The target is the anti-sigma factor antagonist from Adhaeribacter.

Target sequence: MKIETEKLENISIVKLYGELDASNAVKVDQTLSLLISEKPSQIWIDGTQINYISSAGLGVFLSHLQTLAEEKIELLFFGLNTKIKHVFAILGLDTLIPIVHSREEAETYIAIQPNADLQEEPRKEA

Starting nanobody (VHH), numbered sequentially along the chain: QVQLQESGGGLVQAGGSLRLSCAASGRTDSIQVMGWFRKAPGKEREFVAAIRLMYDRTYYADSVKGRFAFSRDNAKNTVYLQMNSLKPEDTAVYYCVAEPRNPIRIDTSEDYTYWGQGTQVTVSS

The predicted pose of the binder on its target:
Amino acid sequence: MKIETEKLENISIVKLYGELDASNAVKVDQTLSLLISEKPSQIWIDGTQINYISSAGLGVFLSHLQTLAEEKIELLFFGLNTKIKHVFAILGLDTLIPIVHSREEAETYIAIQPNADLQEEPRKEA
Amino acid sequence: QVQLQESGGGLVQAGGSLRLSCAASGRTDSIQVMGWFRKAPGKEREFVAAIRLMYDRTYYADSVKGRFAFSRDNAKNTVYLQMNSLKPEDTAVYYCVAEPRNPIRIDTSEDYTYWGQGTQVTVSS
């Protein structure tokens, strides 16, 4: 399992190679934890070189979802092959996390993002 | 299946305020984005505001930033749009929208599956 990271403005991009399973889940987890601590606006997972993901491998991403939500760090995947996209769809993960075909599609996400921080939420009505 | 019911539209003088509400019913636990679009006569539908529910993060069109405020009440499955400092150009039918998937773009009307019937907001000069 090889992991490469890249920074694009305030976005951290993680490229994963090969099979993601229990044997390498700790390394992916440590990489994600470090990037989250840097407080990027988004984390992108480049899945173009992922051949397989086990339930333990998926669990790494799931275990971070609450922290990502609390820190307002948006997560997306791109370049997943058809088999892996199907696993995400069976589990309903493709409704929670955007899964796009390419880096170019992911870059449309940047175009919208700067508007997010300009308004406080009003208090809830009782 | 999700149903959306807007309320709170009406007639108001320029500089005034209105508060729109949108109550969601049906499979509301599947909704990932809720928001507002508007349609003025002779214009295309325009994004106003939205929230990505997973992140509790709100987004605004530049034309309404600083004047409109989006909020929600999770217990009631209801979102609100507080509209302050209203201008005649804010006159439109306002539509509540909801999407069960987290779309790449929240400002594209074609990416929203569920639409309310709309509520008229009219701002007189």
């Amino acid at each position: 399992m090889k992991i490469e990271t890249e920074k694009l403005e305030n976005i951290s991009i993680v490229k994963l190679y090969g099979e993601l399973d229990a044997s390498n889940a700790v390394k992916v987890d440590q990489t994600l934890s470090l990037l989250i601590s840097e407080k990027p606006s988004q984390i992108w997972i480049d899945g173009t070189q992922i051949n397989y993901i086990s339930s333990a491998g998926l669990g790494v991403f799931l275990s971070h979802l609450q922290t990502l939500a609390e820190e307002k760090i948006e997560l997306l995947f791109f370049g997943l092959n058809t088999k892996i996209k199907h696993v995400f769809a069976i589990l309903g993960l493709d409704t929670l996390i955007p899964i796009v075909h390419s880096r170019e599609e992911a870059e449309t996400y940047i175009a919208i993002q700067p508007n997010a921080d300009l308004q406080e939420e009003p208090r809830k009505e009782a | 299946q999700v149903q959306l019911q807007e309320s709170g539209g009406g007639l108001v003088q320029a500089g005034g305020s209105l508060r729109l509400s949108c109550a969601a019913s049906g499979r509301t636990d599947s909704i990932q984005v809720m928001g507002w679009f508007r349609k003025a006569p002779g214009k295309e539908r325009e994004f106003v505001a939205a929230i990505r529910l997973m992140y509790d993060r709100t987004y605004y069109a530049d034309s309404v930033k600083g004047r409109f405020a989006f909020s929600r009440d999770n217990a009631k499955n209801t979102v609100y749009l507080q509209m302050n400092s209203l201008k005649p150009e804010d006159t439109a039918v306002y539509y509540c929208v909801a999407e069960p998937r987290n779309p790449i773009r929240i400002d594209t009307s074609e990416d929203y599956t569920y639409w309310g019937q709309g509520t008229q907001v009219t701002v007189s000069s």

All the structures and outcomes here come from computer models, and none has been checked at the bench.

## Variant 1: D107T

The D107T swap was predicted to leave the binder far less able to bind the target. D107, in CDR3, had rested against the target's I112, and with threonine there the model found no reliable way to dock the binder. Losing such a modest contact did not readily explain so large a drop. The starting sequence remained the working design.

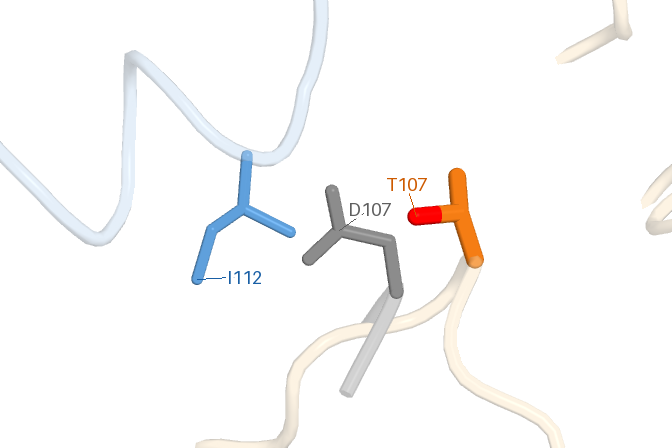
D107T beside the target's I112, with the old side chain in gray, the new one in orange and target residues in blue. Only one of the repeated predictions is pictured each time, with dashes for its possible hydrogen bonds; the discussion ignores those that don't recur across predictions.

## Variant 2: Q32L

For Q32L, predicted binding deteriorated sharply. Q32, in CDR1, had leaned on the target's helical L96. Leucine would normally suit such a hydrophobic neighbor, but the complex no longer settled into a credible arrangement. Glutamine's polar tip or unbranched shape may have mattered, and it was retained.

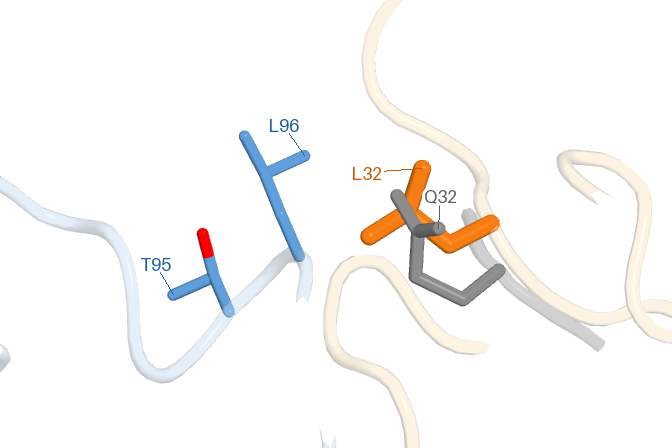
Q32L with the target's T95 and L96.

## Variant 3: R105F

With R105F, the binder was expected to bind much more weakly than the working design. R105, in CDR3, had only grazed the target's T108 and I112. The phenylalanine version could not be placed with confidence, a result those faint contacts did little to explain. The swap was dropped.

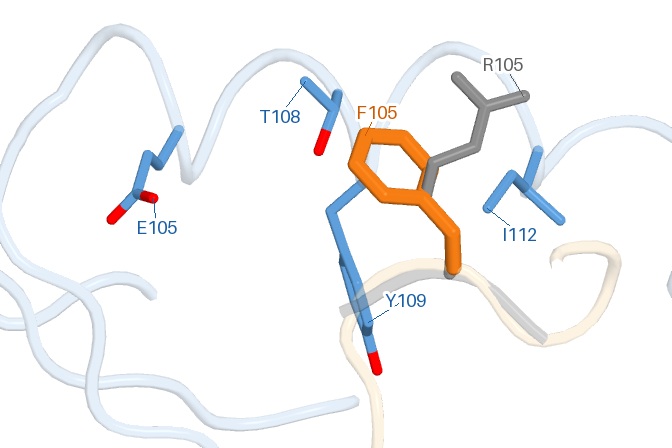
R105F, overlaid on the earlier design's pose, with the target's E105, T108, Y109 and I112.

## Variant 4: I104F/R105F/D107T

When I104F/R105F/D107T was introduced into CDR3, the modelled complex was far weaker. The binder's I104 had sat against the target's V100 and Y109, with R105 and D107 near its I112. No dependable pose remained. Since R105F and D107T had each been damaging alone, this said little about I104F, and the working design stayed as it was.

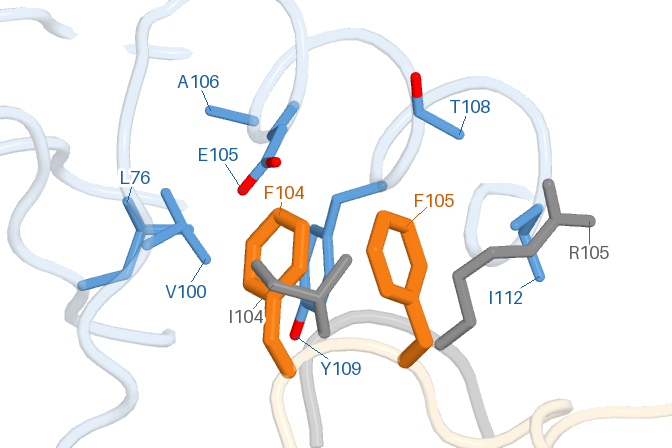
I104F and R105F with the target's L76, V100, E105, A106, T108, Y109 and I112.

## Variant 5: Y55T

Y55T was predicted to greatly reduce the binder's ability to bind. Y55, in CDR2, had nestled among the target's L68, A69, I73 and E74, hydrogen bonding to the backbone of L75 and, through its own backbone, to K72. With threonine, docking became uncertain. Threonine keeps a hydroxyl, but was probably too short to fill the space or reach the L75 strand. Tyrosine stayed.

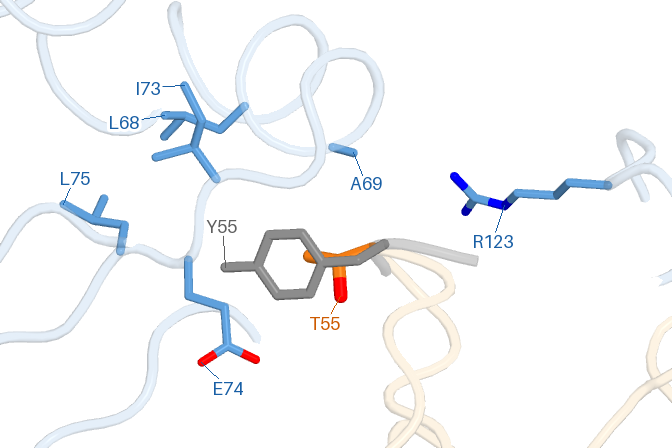
Y55T with the target's L68, A69, I73, E74, L75 and R123.

## Variant 6: I51R/N102V/D107I

Relative to the working design, computed binding fell steeply for I51R/N102V/D107I. I51, in CDR2, had made no lasting contact with the target, and D107 had touched the target's I112. N102, in CDR3, had done more: it formed a backbone-to-backbone hydrogen bond with the target's T95, bonded to the backbone of L96, and lay against L96 and P98.

The variant gave no trustworthy pose and was discarded. Valine's inability to make side-chain hydrogen bonds was one possible cause, but the swaps could not be separated.

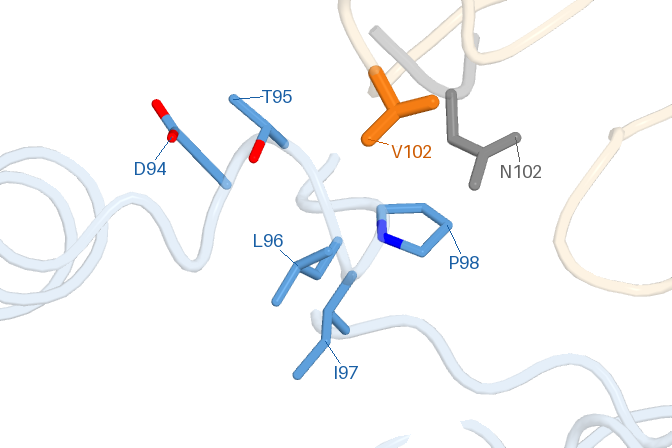
N102V with the target's D94, T95, L96, I97 and P98.

## Variant 7: R52K/R57K/D107T

The binder carrying R52K/R57K/D107T was expected to bind more strongly than the working design. In CDR2, R52 had rested on the target's Y109, whereas K52 hydrogen bonded to it and formed a salt bridge with the target's E74. K57 kept the arginine's salt bridge to E74 and its bond to the K72 backbone, and added a bond to the backbone of S41. Position 107 moved from the target's I112 to P114.

The binder also shifted as a whole. Its F47 met the target's P114, its Y55 settled against K72 and its I104 backbone bonded to Q113, while its S71 left P122. Pairing the lysines with the acidic E74 plausibly helped, though no swap could be credited individually. D107T, harmful alone, was at least tolerated in this company. This became the working design.

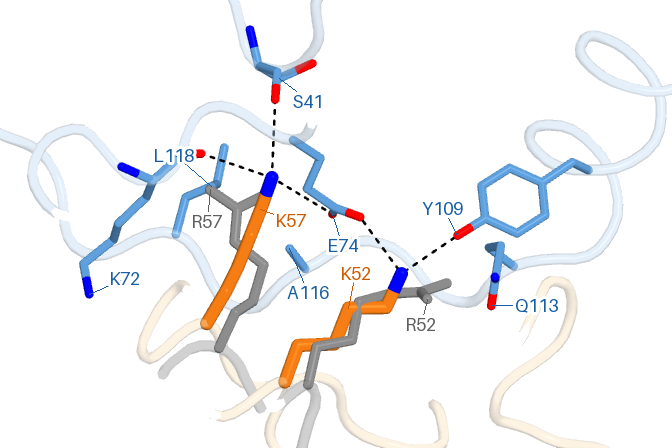
R52K and R57K with the target's S41, K72, E74, Y109, Q113, A116 and L118.

## Variant 8: Y55R

Once Y55R was introduced, the predicted complex was much weaker. The tyrosine had been lying against the target's L68, A69, K72, I73 and E74 and bonding to the L75 backbone. Arginine is long and can donate hydrogen bonds, yet it gave no convincing docked structure. A flexible, charged chain was probably a poor substitute for a ring in this partly hydrophobic spot. The swap was dropped.

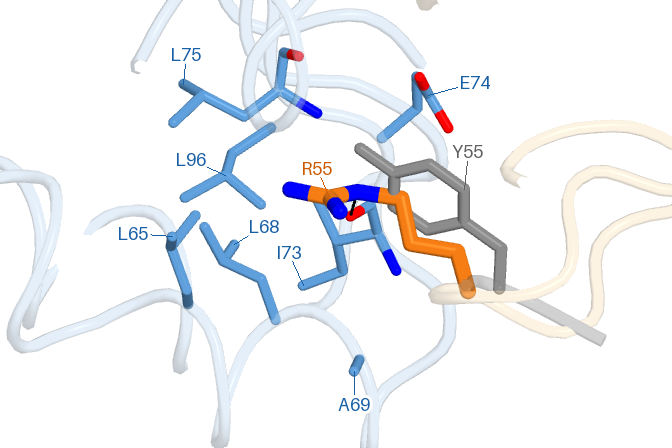
Y55R with the target's L65, L68, A69, I73, E74, L75 and L96.

## Variant 9: K52F/R101H/N102H

K52F/R101H/N102H was predicted to leave the binder much less able to engage the target. K52 had bonded to the target's E74 and Y109, while in CDR3, R101 had touched the target's T95 and N102 had bonded to the backbone of T95 and L96. The model could no longer position the binder reliably. Phenylalanine cannot form a salt bridge, and the histidines may have fitted poorly, but their shares of the loss were unknown. None was kept.

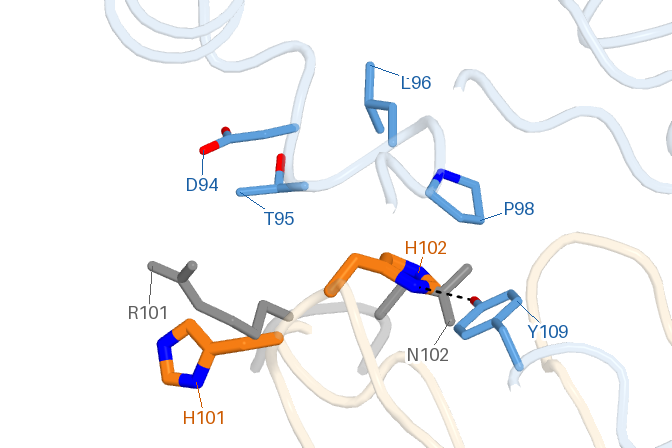
R101H and N102H with the target's D94, T95, L96, P98 and Y109.

## Variant 10: Y55M/N102G/P103N

For Y55M/N102G/P103N, modelled binding worsened greatly, and no clear pose emerged. The swaps removed the ring and hydroxyl that had fitted beside the target's L68 to L75, the asparagine side chain next to its L96, and a CDR3 proline that had brushed its Y109. Lost hydrogen bonds or a floppier loop could each have contributed. The working design was unchanged.

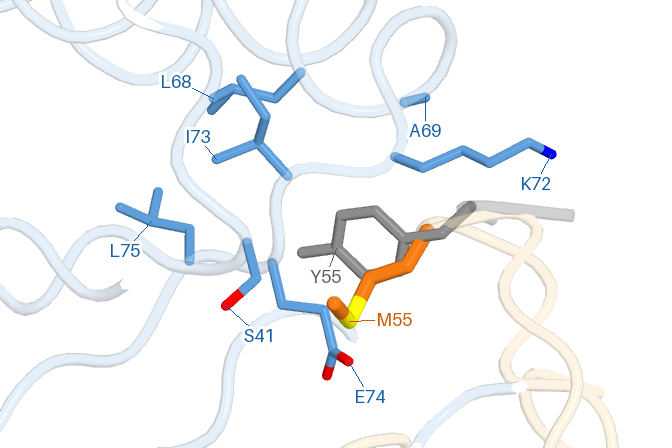
Y55M, overlaid on the earlier design's pose, with the target's S41, L68, A69, K72, I73, E74 and L75.

## Variant 11: Y55K

With Y55K, the binder was expected to bind far more weakly, and its placement became unreliable. The target's nearby E74 might seem to invite a lysine, but the binder's K52 and K57 already paired with it. Lysine probably could not reproduce the tyrosine's broad contact with the target's L68, A69 and I73, so Y55 stayed.

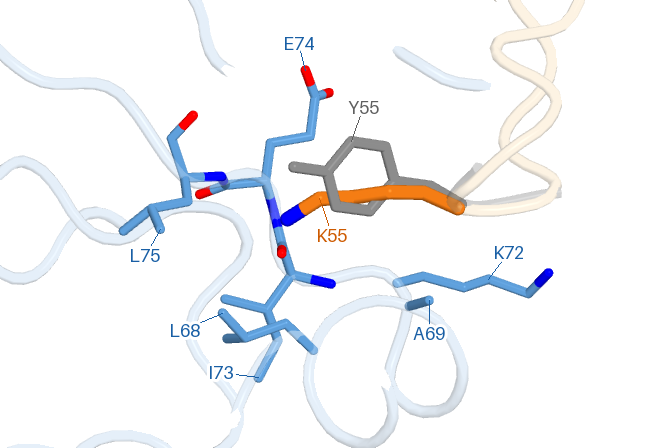
Y55K, overlaid on the earlier design's pose, with the target's L68, A69, K72, I73, E74 and L75.

## Variant 12: I104F

When I104F was introduced alone, the computed complex was tighter. Isoleucine had touched the target's V100 and Y109. Phenylalanine kept those contacts and the backbone bond to Q113, and also reached L76, P98 and A106. The larger ring appeared to fill a hydrophobic hollow between the target's strand and helix that isoleucine had only partly occupied.

Elsewhere, the binder's I106 gained a backbone bond to the target's Q113, and its M54 lost touch with L65. The variant became the working design.

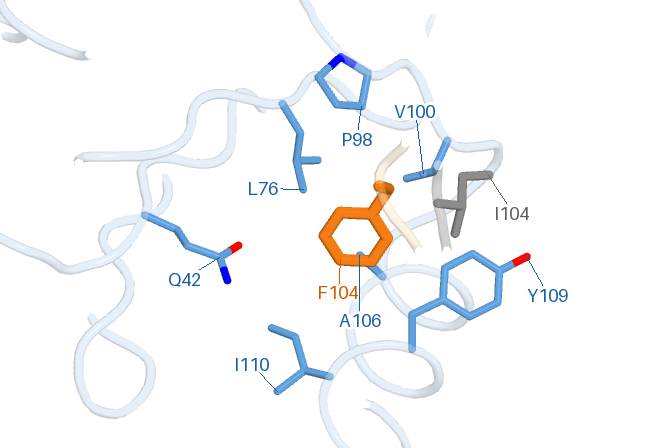
I104F with the target's Q42, L76, P98, V100, A106, Y109 and I110.

## Variant 13: Y59I

Y59I was predicted to make the binder less able to bind. Y59, in CDR2, had hydrogen bonded to the target's E74 and lain along its P114, N115 and A116 loop. Isoleucine, shorter and without a hydroxyl, kept only A116.

The binder also lost backbone bonds from Y55 to the target's K72 and from T58 to D117, along with T107's contact with P114. This suggested that the tyrosine helped hold its neighbors in place, and it was retained.

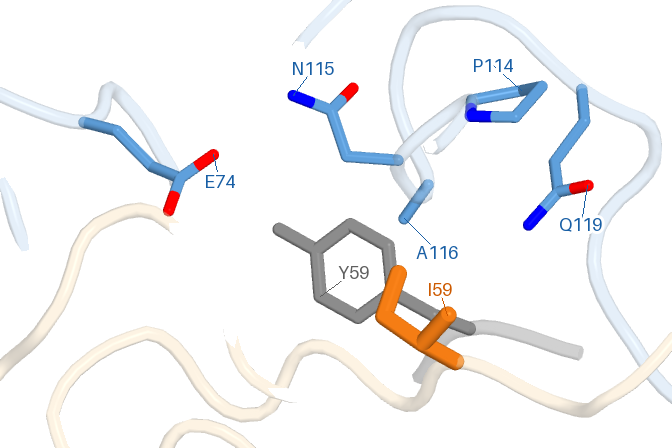
Y59I with the target's E74, P114, N115, A116 and Q119.

## Variant 14: Y59L

For Y59L, predicted binding dropped a long way below the working design. Leucine lost the bond to the target's E74 and the loop contacts, and merely skimmed I112 as the binder moved. The binder's K52 gained a bond to the target's Y109 and its F104 met E105, but its Y55 lost L68 and the bonds to K72 and L75.

As with isoleucine, a purely hydrophobic side chain seemed unable to replace tyrosine's reach and hydroxyl. The swap was not kept.

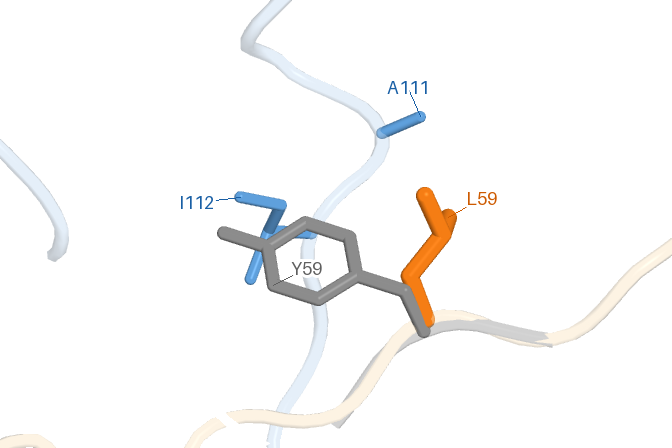
Y59L, with the old binder overlaid on the new pose, near the target's A111 and I112.

## Variant 15: Y55K

Tried again with F104 in place, Y55K was expected to bind much more weakly than the working design. The tyrosine had still been tucked among the target's L68, A69 and K72 to E74, with hydrogen bonds to K72 and L75. Lysine once more left the docking unresolved. Fuller packing in CDR3 apparently could not make up for losing this ring, and the swap was dropped.

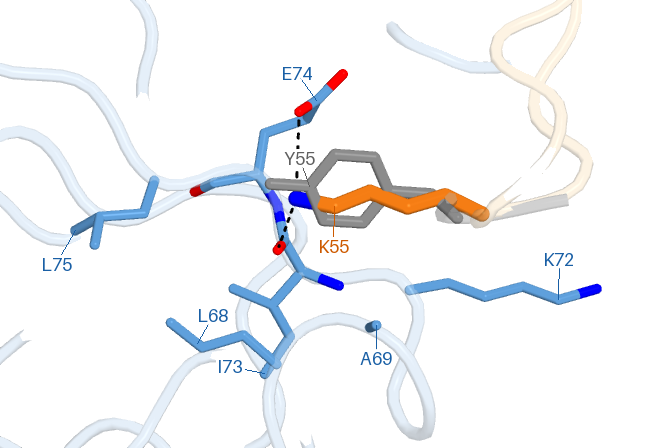
Y55K with the target's L68, A69, K72, I73, E74 and L75.

## Variant 16: R101F/R105Y/T107F

When R101F/R105Y/T107F was introduced, the modelled complex was far weaker. R101 had formed a salt bridge with the target's D94 and touched T95, whereas F101 made no persistent contact. Y105 kept the arginine's contact with the target's Y109 and added packing and a hydrogen bond with E105. F107 traded the target's P114 for Y109 and Q113.

The pose shifted, and the binder's F104 gained a backbone bond to the target's Y109. In CDR2, however, K57 lost the target's A116, T58 lost D117 and Y59 lost P114. The gains around the helix may have come at the expense of these contacts and the salt bridge. The variant was set aside.

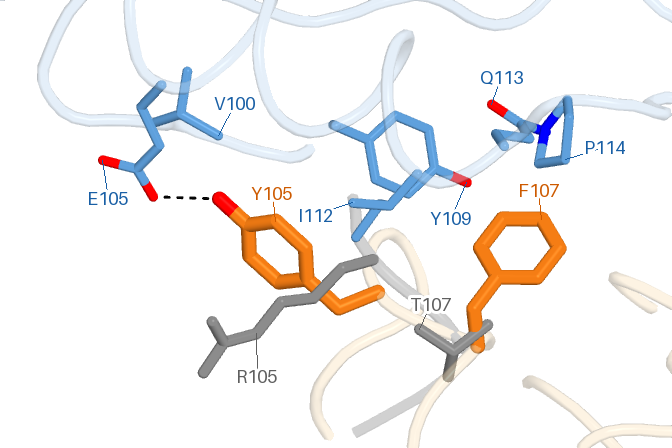
R105Y and T107F with the target's V100, E105, Y109, I112, Q113 and P114.

## Variant 17: P103G/R105F/S109E

P103G/R105F/S109E, all in CDR3, was predicted to leave the binder better able to bind. Where R105 had rested on the target's Y109, F105 also covered V100 and E105. G103, like the proline, only brushed the target's P98, and neither serine nor glutamate at binder position 109 made steady contact.

The binder's I106 moved its backbone bond from the target's Q113 to Y109, and its T107 also met Y109. Its K57 lost A116 and its N102 lost P98. R105F had been damaging in the starting design, so its fit here may have depended on the earlier swaps or on glycine's flexibility. All three swaps were carried forward, with no way to divide the credit.

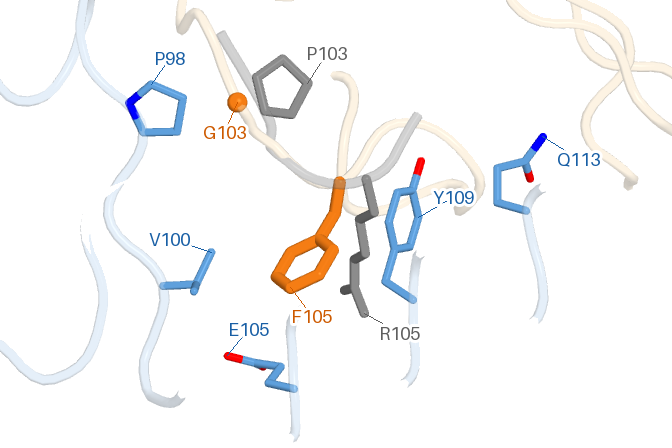
P103G and R105F with the target's P98, V100, E105, Y109 and Q113.

## What the predictions favor

The best design overall was variant 17, carrying R52K/R57K/P103G/I104F/R105F/D107T/S109E. It had a confidently modelled interface and was predicted to bind far better than the starting nanobody.

Final sequence: QVQLQESGGGLVQAGGSLRLSCAASGRTDSIQVMGWFRKAPGKEREFVAAIKLMYDKTYYADSVKGRFAFSRDNAKNTVYLQMNSLKPEDTAVYYCVAEPRNGFFITTEEDYTYWGQGTQVTVSS

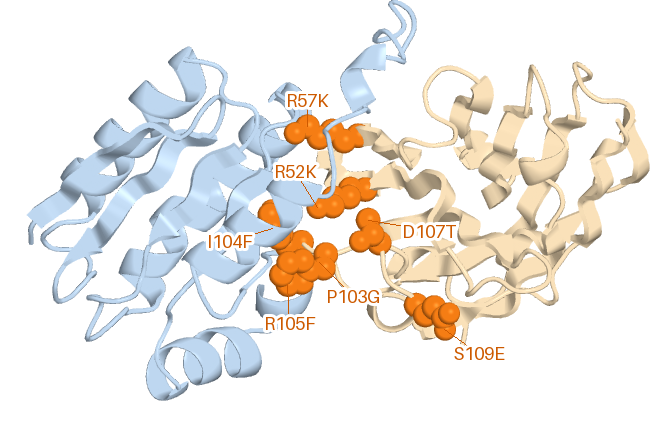
The whole final complex, with the target in pale blue, the binder in pale orange and side chains that differ from the start as orange spheres.

In CDR2, the predictions favored polar partners for the target's E74: lysines at 52 and 57 for salt bridges, and tyrosine at 59 for a hydrogen bond. Position 55 needed its tyrosine, lying against the target's A69 and K72 to E74 and bonding to the L75 backbone. The binder's D56 added a salt bridge to the target's K72, and its T58 a backbone bond to D117.

In CDR3, they favored phenylalanine at 104, against the target's L76, V100, A106, Y109 and I110. This was the only gain traced to a single swap. Phenylalanine at 105 extended that packing, but only in a remodelled loop. The binder's R101 and N102 held the target's T95 and L96, and every variant that changed either fared much worse, though always alongside other swaps.

The models argued against short or positively charged replacements for Y55, aliphatic ones for Y59, and leucine at 32. They also argued against adding aromatic rings wholesale, since new contacts in CDR3 were worth little when the binder lost its hold elsewhere.